# Variants of an antibody Fv against a Gossypium K-box domain-containing protein

Target, a K-box domain-containing protein from Gossypium (residues unprefixed): MENTNYEEELKNDRRLVCSLIYEINCRKEQLSQMEREYNEMTSTLRGLINGLIAKINSKDSNLWGWELQYNVTVRQLKGKNAALRLAFAEGTLDYMCM

Starting Fv (heavy chain H: and light chain L:, each numbered sequentially): VH: QVQLQESGPGLVKPSETLSLTCTVSGFSIEDYGLHWVRQAPGKGLEWLGVINYEGKTYYNTPFTSRLTISVDTSKNQFSLKLSSVTAADTAVYYCARQELMAFDHWGQGTLVTVSS VL: EIVLTQSPDFQSVTPKEKVTITCRASQSVSNGLHWYQQKPDQSPKLLIKHATFLASGIPSRFSGSGSGTDFTLTINSLEAEDAATYYCQQSYSFPLTFGQGTKLEIK

Folding the sequences together gives this model.
């Protein structure tokens, strides 16, 4: 019953489990932030599509202004998508468990 | 660290041309729509127009004959010229950056008074 | 041109209370409606984008709702620093337009 090596291994296992729980919680927070950004990007894209459909249906001669908005916004959306894909692939969160 | 700063004369005589420059820093001017907005004293905000990195512009209807917006990407600047000004053009003039269709950063504004 | 009509034009409010400001568009702007705060002698500051998305650095007591023609900005627990004029702005169609503004004062 006095196996100090066994008790030290059990303490190390508990530390490992604590650190893994902390890491899981940090990754959940990262995913939540990515979901919020994705939803904003999707909402922006939906607005662009609805505006384009409206301009086409109305045959509005004002398509020049829409093209300006579309080109700028699509460039921005492509940049944000690339940044999200990189952050997801890297899994860039630190953790601490005391 | 994104900054926009308006500059130009604060006093312009009637019938002359109002000329302003917006100097930007902390972002690439090529990636954003660049806008001018003004606010007459005690009044609301009025959109004037936009320019993109290609030099394409769109002006608010009342200003189409008097307004010129231009960009100089090498200087990180875009500018406004409003010809044939009257007292009705007295306002604080703002430059603003458009990101995902919203104006996320604004200059501090510069008051331009049109007075004889 | 799309006209944005805000209501009320002016409101005097007690700290800690809930404040609601409305913006009505003359035709649908989908979710292309944004809210700005302007304090005296300052430039406008983006609060809400695309009707419902809180801009970076904006306190969570601010929220936006609506789509199409009817939009609402809500301040859930008014702070003294929220005394300002609030503007809605549509990005759906050129020319871009602003509401006439709603001025909030603290009692």
């Amino acid at each position: 019953m006095e196996n100090t090596n066994y008790e030290e291994e059990l303490k190390n296992d508990r530390r490992l489990v604590c650190s893994l729980i902390y890491e899981i919680n940090c990754r959940k927070e990262q995913l939540s932030q990515m979901e919020r950004e994705y939803n904003e990007m999707t909402s922006t894209l939906r607005g662009l599509i609805n505006g384009l459909i409206a301009k086409i249906n109305s045959k509005d001669s004002n398509l020049w202004g829409w093209e300006l908005q579309y080109n700028v916004t699509v460039r921005q959306l492509k940049g944000k998508n690339a940044a999200l894909r990189l952050a997801f692939a890297e899994g860039t969160l630190d953790y601490m468990c005391m | 660290q994104v900054q926009l700063q308006e500059s130009g004369p604060g006093l312009v005589k009637p019938s002359e041309t109002l000329s302003l420059t917006c100097t930007v820093s902390g972002f690439s001017i090529e990636d954003y729509g660049l806008h001018w907005v003004r606010q007459a004293p005690g009044k609301g905000l009025e959109w004037l127009g936009v320019i993109n990195y290609e030099g394409k512009t769109y002006y608010n209807t009342p200003f189409t004959s008097r307004l010129t917006i231009s960009v100089d990407t090498s200087k990180n600047q875009f500018s406004l010229k409003l010809s044939s000004v009257t007292a009705a053009d007295t306002a604080v003039y703002y430059c603003a950056r458009q990101e995902l269709m919203a104006f996320d950063h604004w200059g501090q504004g510069t008051l331009v008074t049109v007075s004889s | 041109e799309i006209v944005l009509t805000q209501s009320p034009d002016f409101q005097s409010v007690t700290p800690k209370e809930k404040v609601t400001i409305t913006c009505r568009a003359s035709q649908s702007v989908s979710n292309g409606l944004h809210w700005y705060q302007q304090k005296p002698d300052q430039s406008p500051k983006l609060l809400i984008k695309h009707a419902t998305f809180l801009a970076s650095g904006i306190p969570s007591r601010f929220s936006g709702s609506g789509s199409g023609t009817d939009f609402t900005l809500t301040i859930n627990s008014l702070e003294a620093e929220d005394a300002a004029t609030y503007y809605c702005q549509q990005s759906y169609s050129f020319p871009l337009t602003f509401g006439q503004g709603t001025k909030l004062e603290i009692k």

All structures and effects described here were computed, and none was measured experimentally.

1. L:Tyr92Phe, in CDR-L3, improved predicted target engagement relative to the starting Fv. The tyrosine had rested against Gly51, whereas the phenylalanine covered Asn50, Gly51 and Ala54. The small glycine and alanine leave a shallow, largely nonpolar patch on the helix, which probably suited a ring without a hydroxyl. This candidate became the parent.

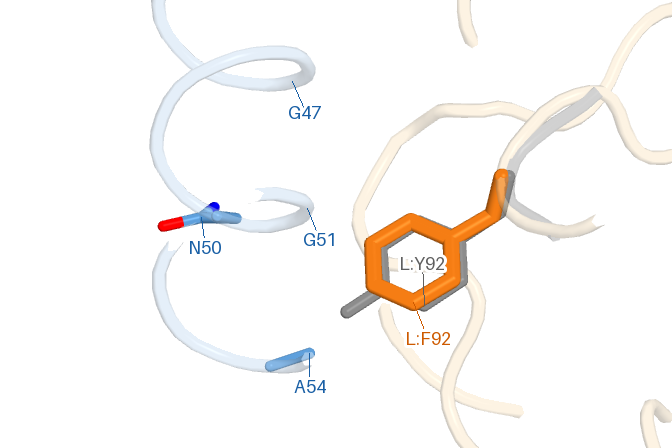
L:Tyr92Phe, with the old side chain in gray, the new one in orange and target residues Gly47, Asn50, Gly51 and Ala54 in blue. Throughout, dashed lines are the polar contacts of just the one model drawn; the text follows the consensus of the predictions, so the two can differ.

2. H:Met101Leu, in CDR-H3, greatly improved predicted binding. Both side chains lay against Thr44, Leu48 and Gln69, so the contacts alone did not explain the gain. Leucine is branched and less flexible than methionine, and may have filled the same space at a lower entropic cost. The mutation was carried forward.

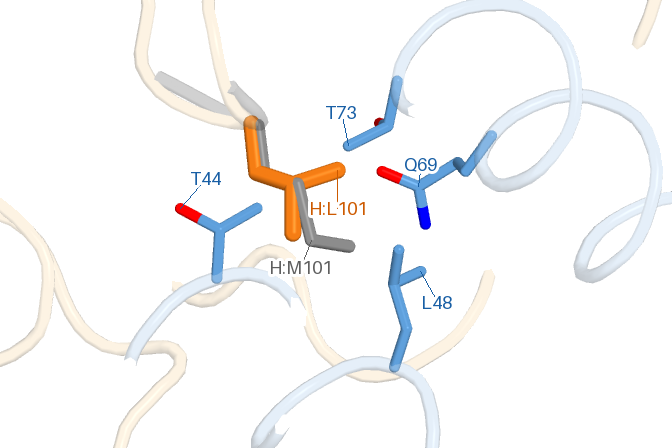
H:Met101Leu with target residues Thr44, Leu48, Gln69 and Thr73.

3. With H:Lys56Glu and L:Phe92Tyr in place, predicted binding fell sharply. In CDR-H2, the lysine had lain against Trp64, while the glutamate only grazed Trp64 and Leu68. The restored tyrosine kept the phenylalanine's contacts and added a hydrogen bond to the Asn50 backbone. Elsewhere, H:Asn52 and H:Tyr53 lost Val72, and H:Leu101 exchanged Leu48 for Thr73. Both mutations may have contributed, and neither was kept.

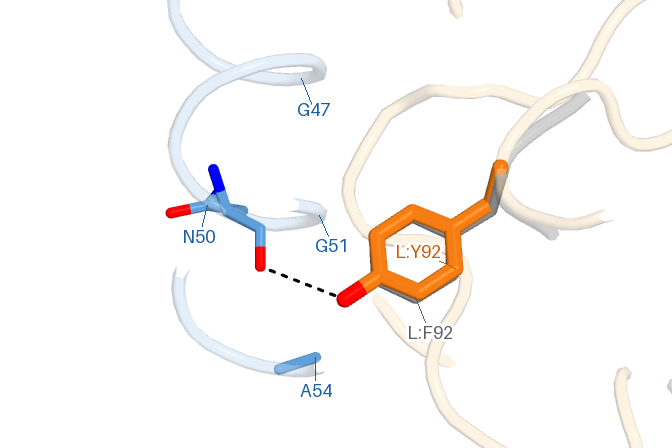
L:Phe92Tyr with target residues Gly47, Asn50, Gly51 and Ala54.

4. H:Tyr58Thr, in CDR-H2, greatly weakened modelled binding to the target. The tyrosine had spanned Trp64 and Gly65, but the threonine reached only Gly65. Packing of H:Asn52 with Val72 and of L:Phe94 with Leu68 also disappeared. New contacts with Thr73 and Ser43 elsewhere apparently did not offset the poorer coverage of this hydrophobic helix face, and the parent was retained.

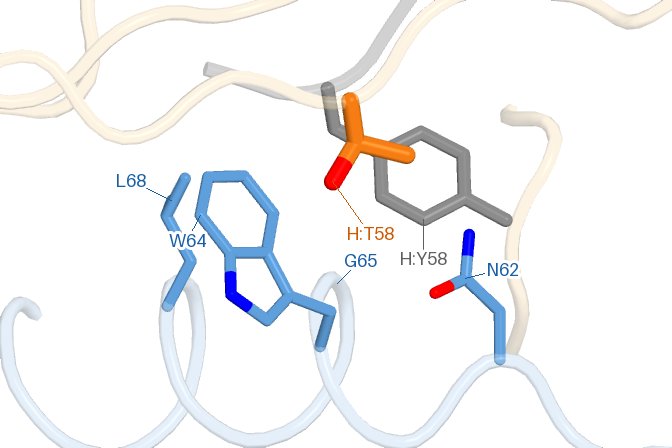
H:Tyr58Thr with target residues Asn62, Trp64, Gly65 and Leu68.

5. Relative to the parent, H:Lys56Gln lowered the predicted affinity. Glutamine still touched Trp64, but H:Asn52 lost Leu68 and Val72, and H:Tyr53 lost Val72, while contacts with Asn62 and Arg75 formed elsewhere. In this parent, a positive charge beside the tryptophan ring, or the loop position that accompanied it, may have been useful. The lysine was kept.

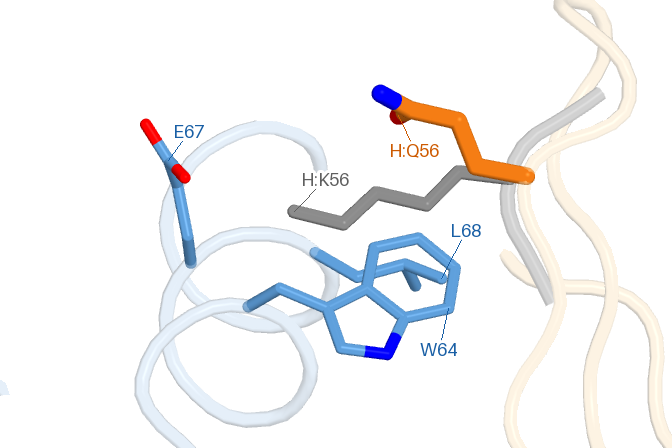
H:Lys56Gln with target residues Trp64, Glu67 and Leu68.

6. H:Tyr58Arg strongly reduced computed target engagement. The arginine formed a hydrogen bond with Asn62 but gave up the ring's packing against Trp64 and Gly65, and neighbouring H:Thr57 lost its backbone hydrogen bond to Trp64. Polar contacts, including new light-chain bonds to Ser43 and Lys55, seemed a poor substitute for that packing. The candidate was set aside.

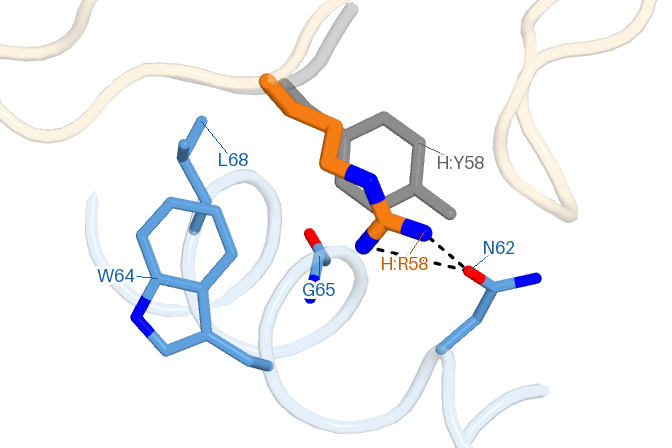
H:Tyr58Arg with target residues Asn62, Trp64, Gly65 and Leu68.

7. L:Ser91Asp, in CDR-L3, weakened predicted binding. Either residue bonded to Gln69 through its backbone, and contacts with Asn62 and Lys80 were added elsewhere, so the contacts did not account for the decline. One possibility was the cost of stripping water from a carboxylate that gained no charged partner. The serine was kept.

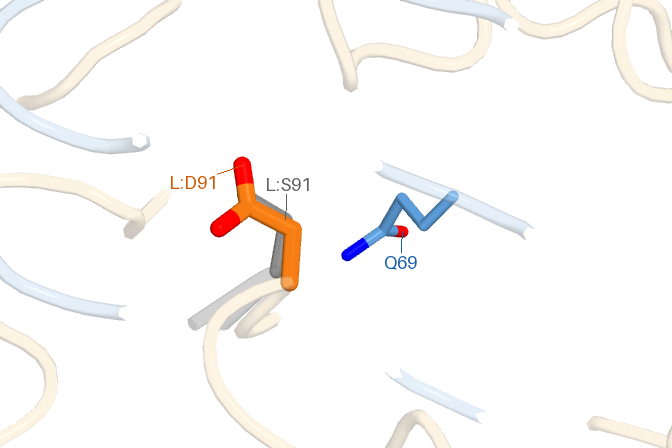
L:Ser91Asp with target residue Gln69.

8. With H:Gly33Leu and H:Tyr58Val in place, predicted binding rose. In CDR-H1, the glycine had scarcely reached the target, whereas the leucine settled against Leu68, Gln69 and Val72. The valine only brushed the tyrosine's former partners, Trp64 and Gly65. Nearby CDR-H1 residues gained contacts with Arg75 and Gln76, while CDR-H2 gave up some packing with Leu68 and Val72. The leucine plausibly compensated for the missing ring, although neither mutation was tested alone. Both passed into the new parent.

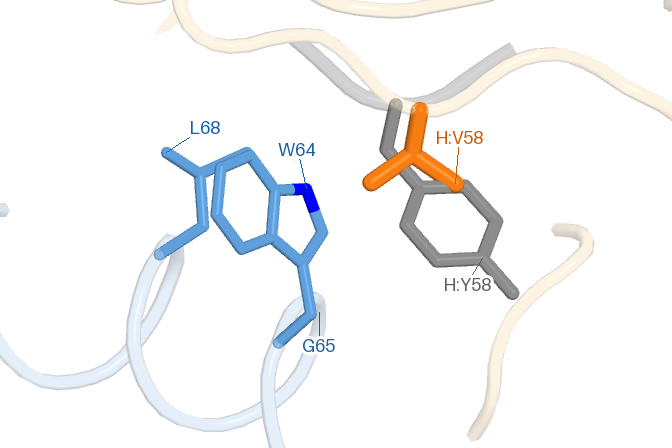
H:Tyr58Val with target residues Trp64, Gly65 and Leu68.

9. L:Asn31Gly, in CDR-L1, left modelled binding to the target essentially unchanged. The asparagine's hydrogen bond to the Ser43 backbone vanished, as did the backbone bond from L:Ser91 to Gln69, and the glycine made no lasting contact. These bonds may have offered little advantage over bonds to water. The parent was retained.

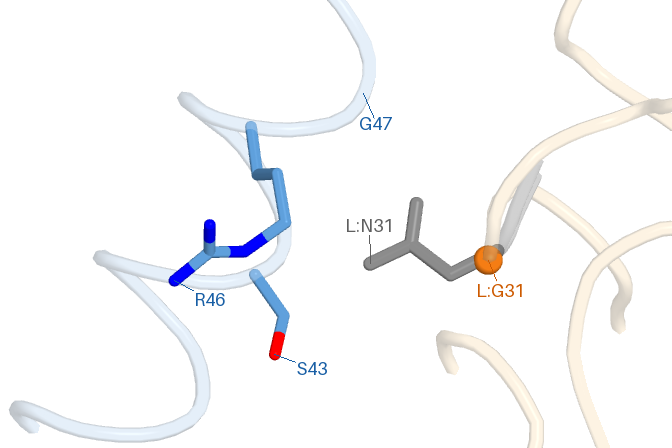
L:Asn31Gly with target residues Ser43, Arg46 and Gly47.

10. For H:Gln98Glu, in CDR-H3, the predicted affinity was far below the parent's. The glutamate preserved the backbone hydrogen bond to Gln76 and added a bond to Gln69. However, H:Tyr32 lost Gln76, L:Ser30 lost its packing with Asn50, and L:Ser91 lost Gln69. Because glutamine and glutamate are nearly the same shape, an unpaired charge within the interface was a likely cause. The glutamine was kept.

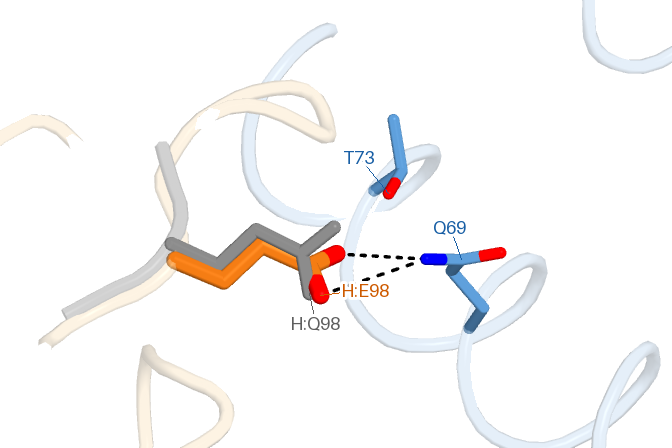
H:Gln98Glu with target residues Gln69 and Thr73.

11. H:Gln98Gly together with L:Gly32Leu greatly reduced predicted target engagement. The backbone bond to Gln76 survived, and the new CDR-L1 leucine reached Gly47 from a position that had made no stable contact, but H:Leu101 lost Thr44. A cavity or extra flexibility in CDR-H3, or crowding by the leucine, could have been responsible. Neither mutation was carried forward.

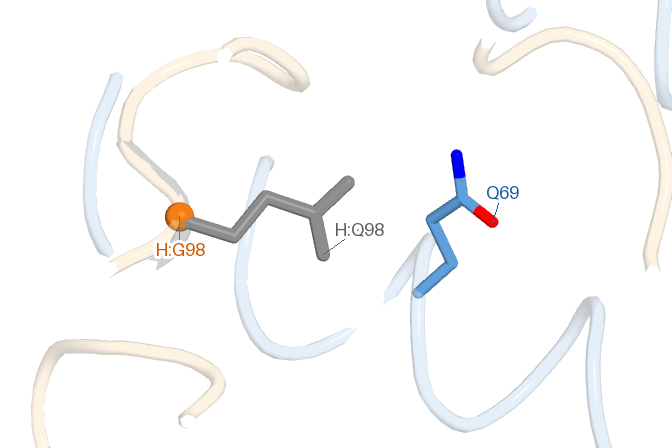
H:Gln98Gly with target residue Gln69.

12. H:Tyr53Asp, in CDR-H2, had no appreciable effect on computed binding. In this parent the tyrosine only skimmed Arg75, and the aspartate made no persistent contact, despite carrying the opposite charge to the arginine. The position appeared peripheral, and the parent was retained.

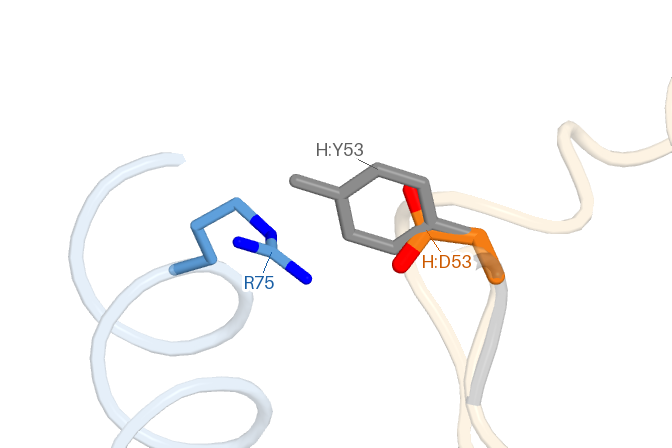
H:Tyr53Asp with target residue Arg75.

13. With L:Thr52Ser and L:Phe94Ser in place, predicted binding fell steeply. Neither threonine nor serine at the CDR-L2 site engaged the target. In CDR-L3, the phenylalanine had covered Gly65 and Gln69, whereas the serine hardly reached Gly65. Loss of a large nonpolar group over the helix's glycine was the likelier cause, although the mutations were not separated. Both were discarded.

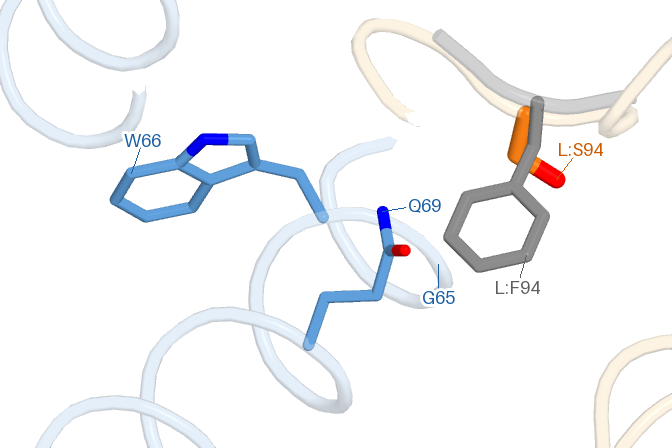
L:Phe94Ser with target residues Gly65, Trp66 and Gln69.

14. H:Asp31Glu, in CDR-H1, left predicted binding to the target about the same. The glutamate lost the aspartate's packing against Arg75 but kept the backbone hydrogen bond to Gln76, which suggested that the length of this acidic side chain mattered little. The aspartate was kept.

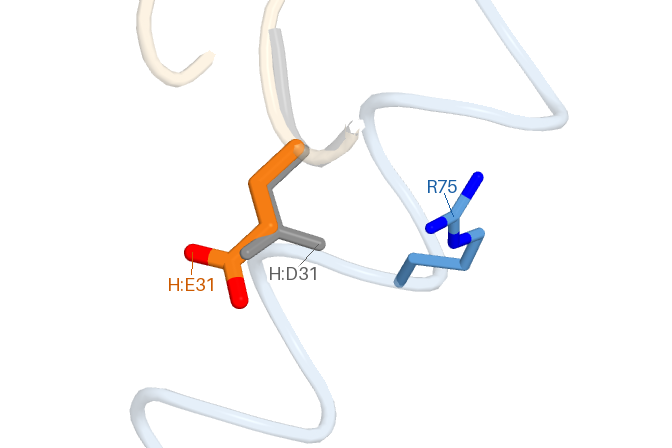
H:Asp31Glu with target residue Arg75.

15. Relative to the parent, H:Thr57Ser neither raised nor lowered the expected affinity. This CDR-H2 residue bonded to Trp64 through its backbone, with or without the threonine methyl group. A backbone bond from H:Glu30 to Arg75 was lost at no evident cost. The parent was retained.

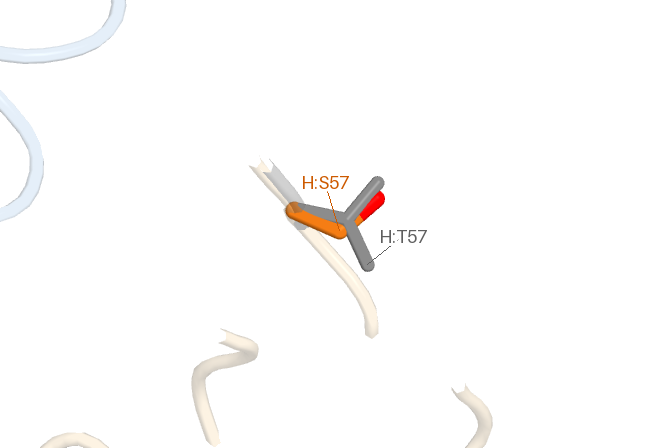
H:Thr57Ser, with no target residue near enough to be drawn.

16. H:Glu99Asp together with L:His50Gln gave predicted target engagement comparable to the parent's. The shorter CDR-H3 acid preserved the salt bridge to Lys80. In CDR-L2, the histidine had packed and hydrogen-bonded with Thr44, and the glutamine did so with both Ser43 and Thr44. These and other gains may have been balanced by H:Asn52 losing Leu68 and H:Leu101 losing Leu48. Neither mutation was adopted.

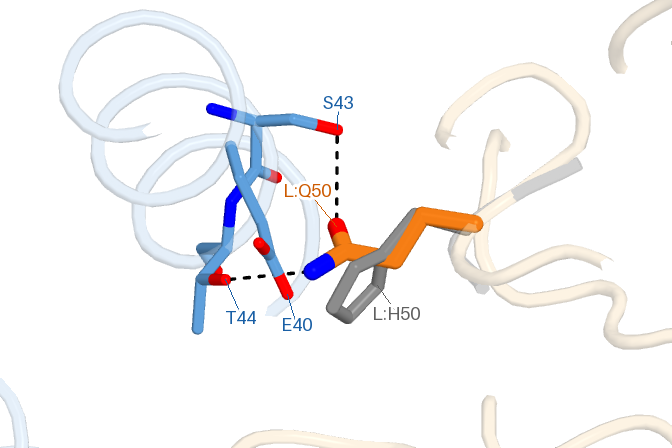
L:His50Gln with target residues Glu40, Ser43 and Thr44.

17. H:Lys56Gln combined with L:Phe94Met had no net effect on modelled binding. The glutamine stayed against Trp64, the methionine took over the ring's contacts with Gly65 and Gln69, and H:Gln98 gained a hydrogen bond to Gln69. H:Lys56Gln alone had been unfavorable in candidate 5, so either the changed parent or the methionine may have absorbed its cost. The parent was retained.

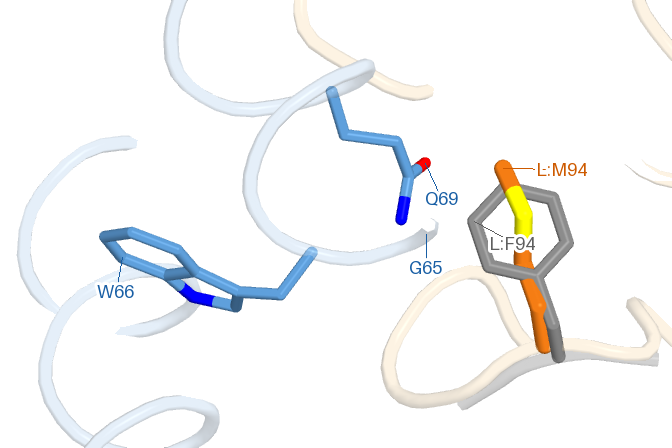
L:Phe94Met with target residues Gly65, Trp66 and Gln69.

18. With L:Asn31Glu and L:Phe94Met in place, predicted binding stayed level. Where the asparagine had bonded only to the Ser43 backbone, the glutamate hydrogen-bonded to Ser43, formed a salt bridge with Arg46 and lay against both. The methionine again covered Gly65 and Gln69. The added polar contacts may only have repaid the cost of displacing water, and neither mutation was adopted.

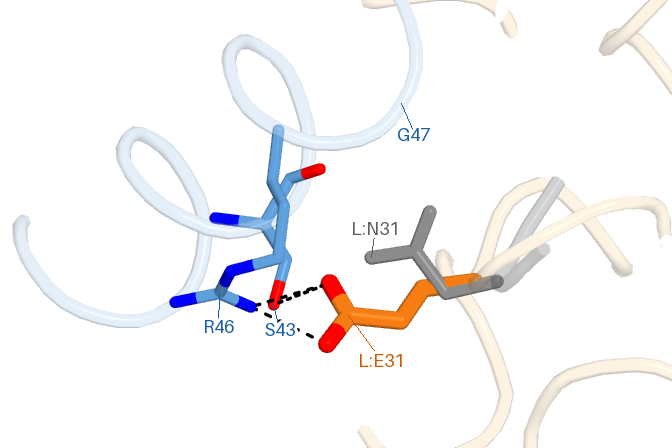
L:Asn31Glu with target residues Ser43, Arg46 and Gly47.

Candidate 8 ranked best overall and was predicted to bind far better than the starting Fv. It carried H:Gly33Leu, H:Tyr58Val, H:Met101Leu and L:Tyr92Phe, and its interface was modelled with confidence.

Final Fv: VH: QVQLQESGPGLVKPSETLSLTCTVSGFSIEDYLLHWVRQAPGKGLEWLGVINYEGKTVYNTPFTSRLTISVDTSKNQFSLKLSSVTAADTAVYYCARQELLAFDHWGQGTLVTVSS VL: EIVLTQSPDFQSVTPKEKVTITCRASQSVSNGLHWYQQKPDQSPKLLIKHATFLASGIPSRFSGSGSGTDFTLTINSLEAEDAATYYCQQSFSFPLTFGQGTKLEIK

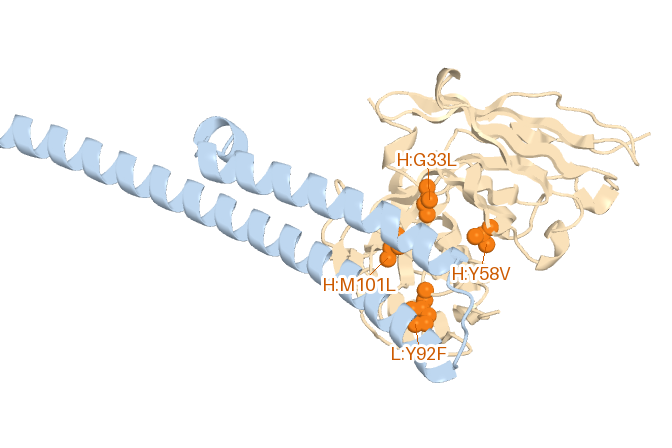
The final complex, with the target in pale blue, the Fv in pale orange and side chains that differ from the start as orange spheres.

Overall, the predictions favored nonpolar side chains fitted against the target's helices: H:Leu101 against Thr44, Leu48 and Gln69, L:Phe92 over Asn50, Gly51 and Ala54, and L:Phe94 over Gly65 and Gln69, where methionine was also tolerated in paired mutations. The face from Trp64 to Val72 appeared to need a bulky partner, either H:Tyr58 or, in the best candidate, H:Leu33 accompanied by H:Val58. Around this core, the favored design kept neutral H:Gln98, nonpolar H:Leu100 against Thr44, Leu77 and Lys80, aromatic L:Phe53 over Asn39, Glu40 and Ser43, and H:Lys56 beside Trp64. Backbone hydrogen bonds to Gln76 and salt bridges from H:Glu99 to Lys80 and from L:Lys49 to Glu40 supplemented the packing.

The predictions disfavored acids near Gln69, in place of H:Gln98 or L:Ser91, and a polar replacement for H:Tyr58 on its own. Pairs that included H:Lys56Glu, H:Gln98Gly with L:Gly32Leu, or L:Phe94Ser also fared poorly. Changes at H:Asp31, H:Tyr53, H:Thr57 and L:Asn31 made little difference, and extra hydrogen bonds or salt bridges were a poor guide to predicted affinity compared with well-fitted nonpolar side chains.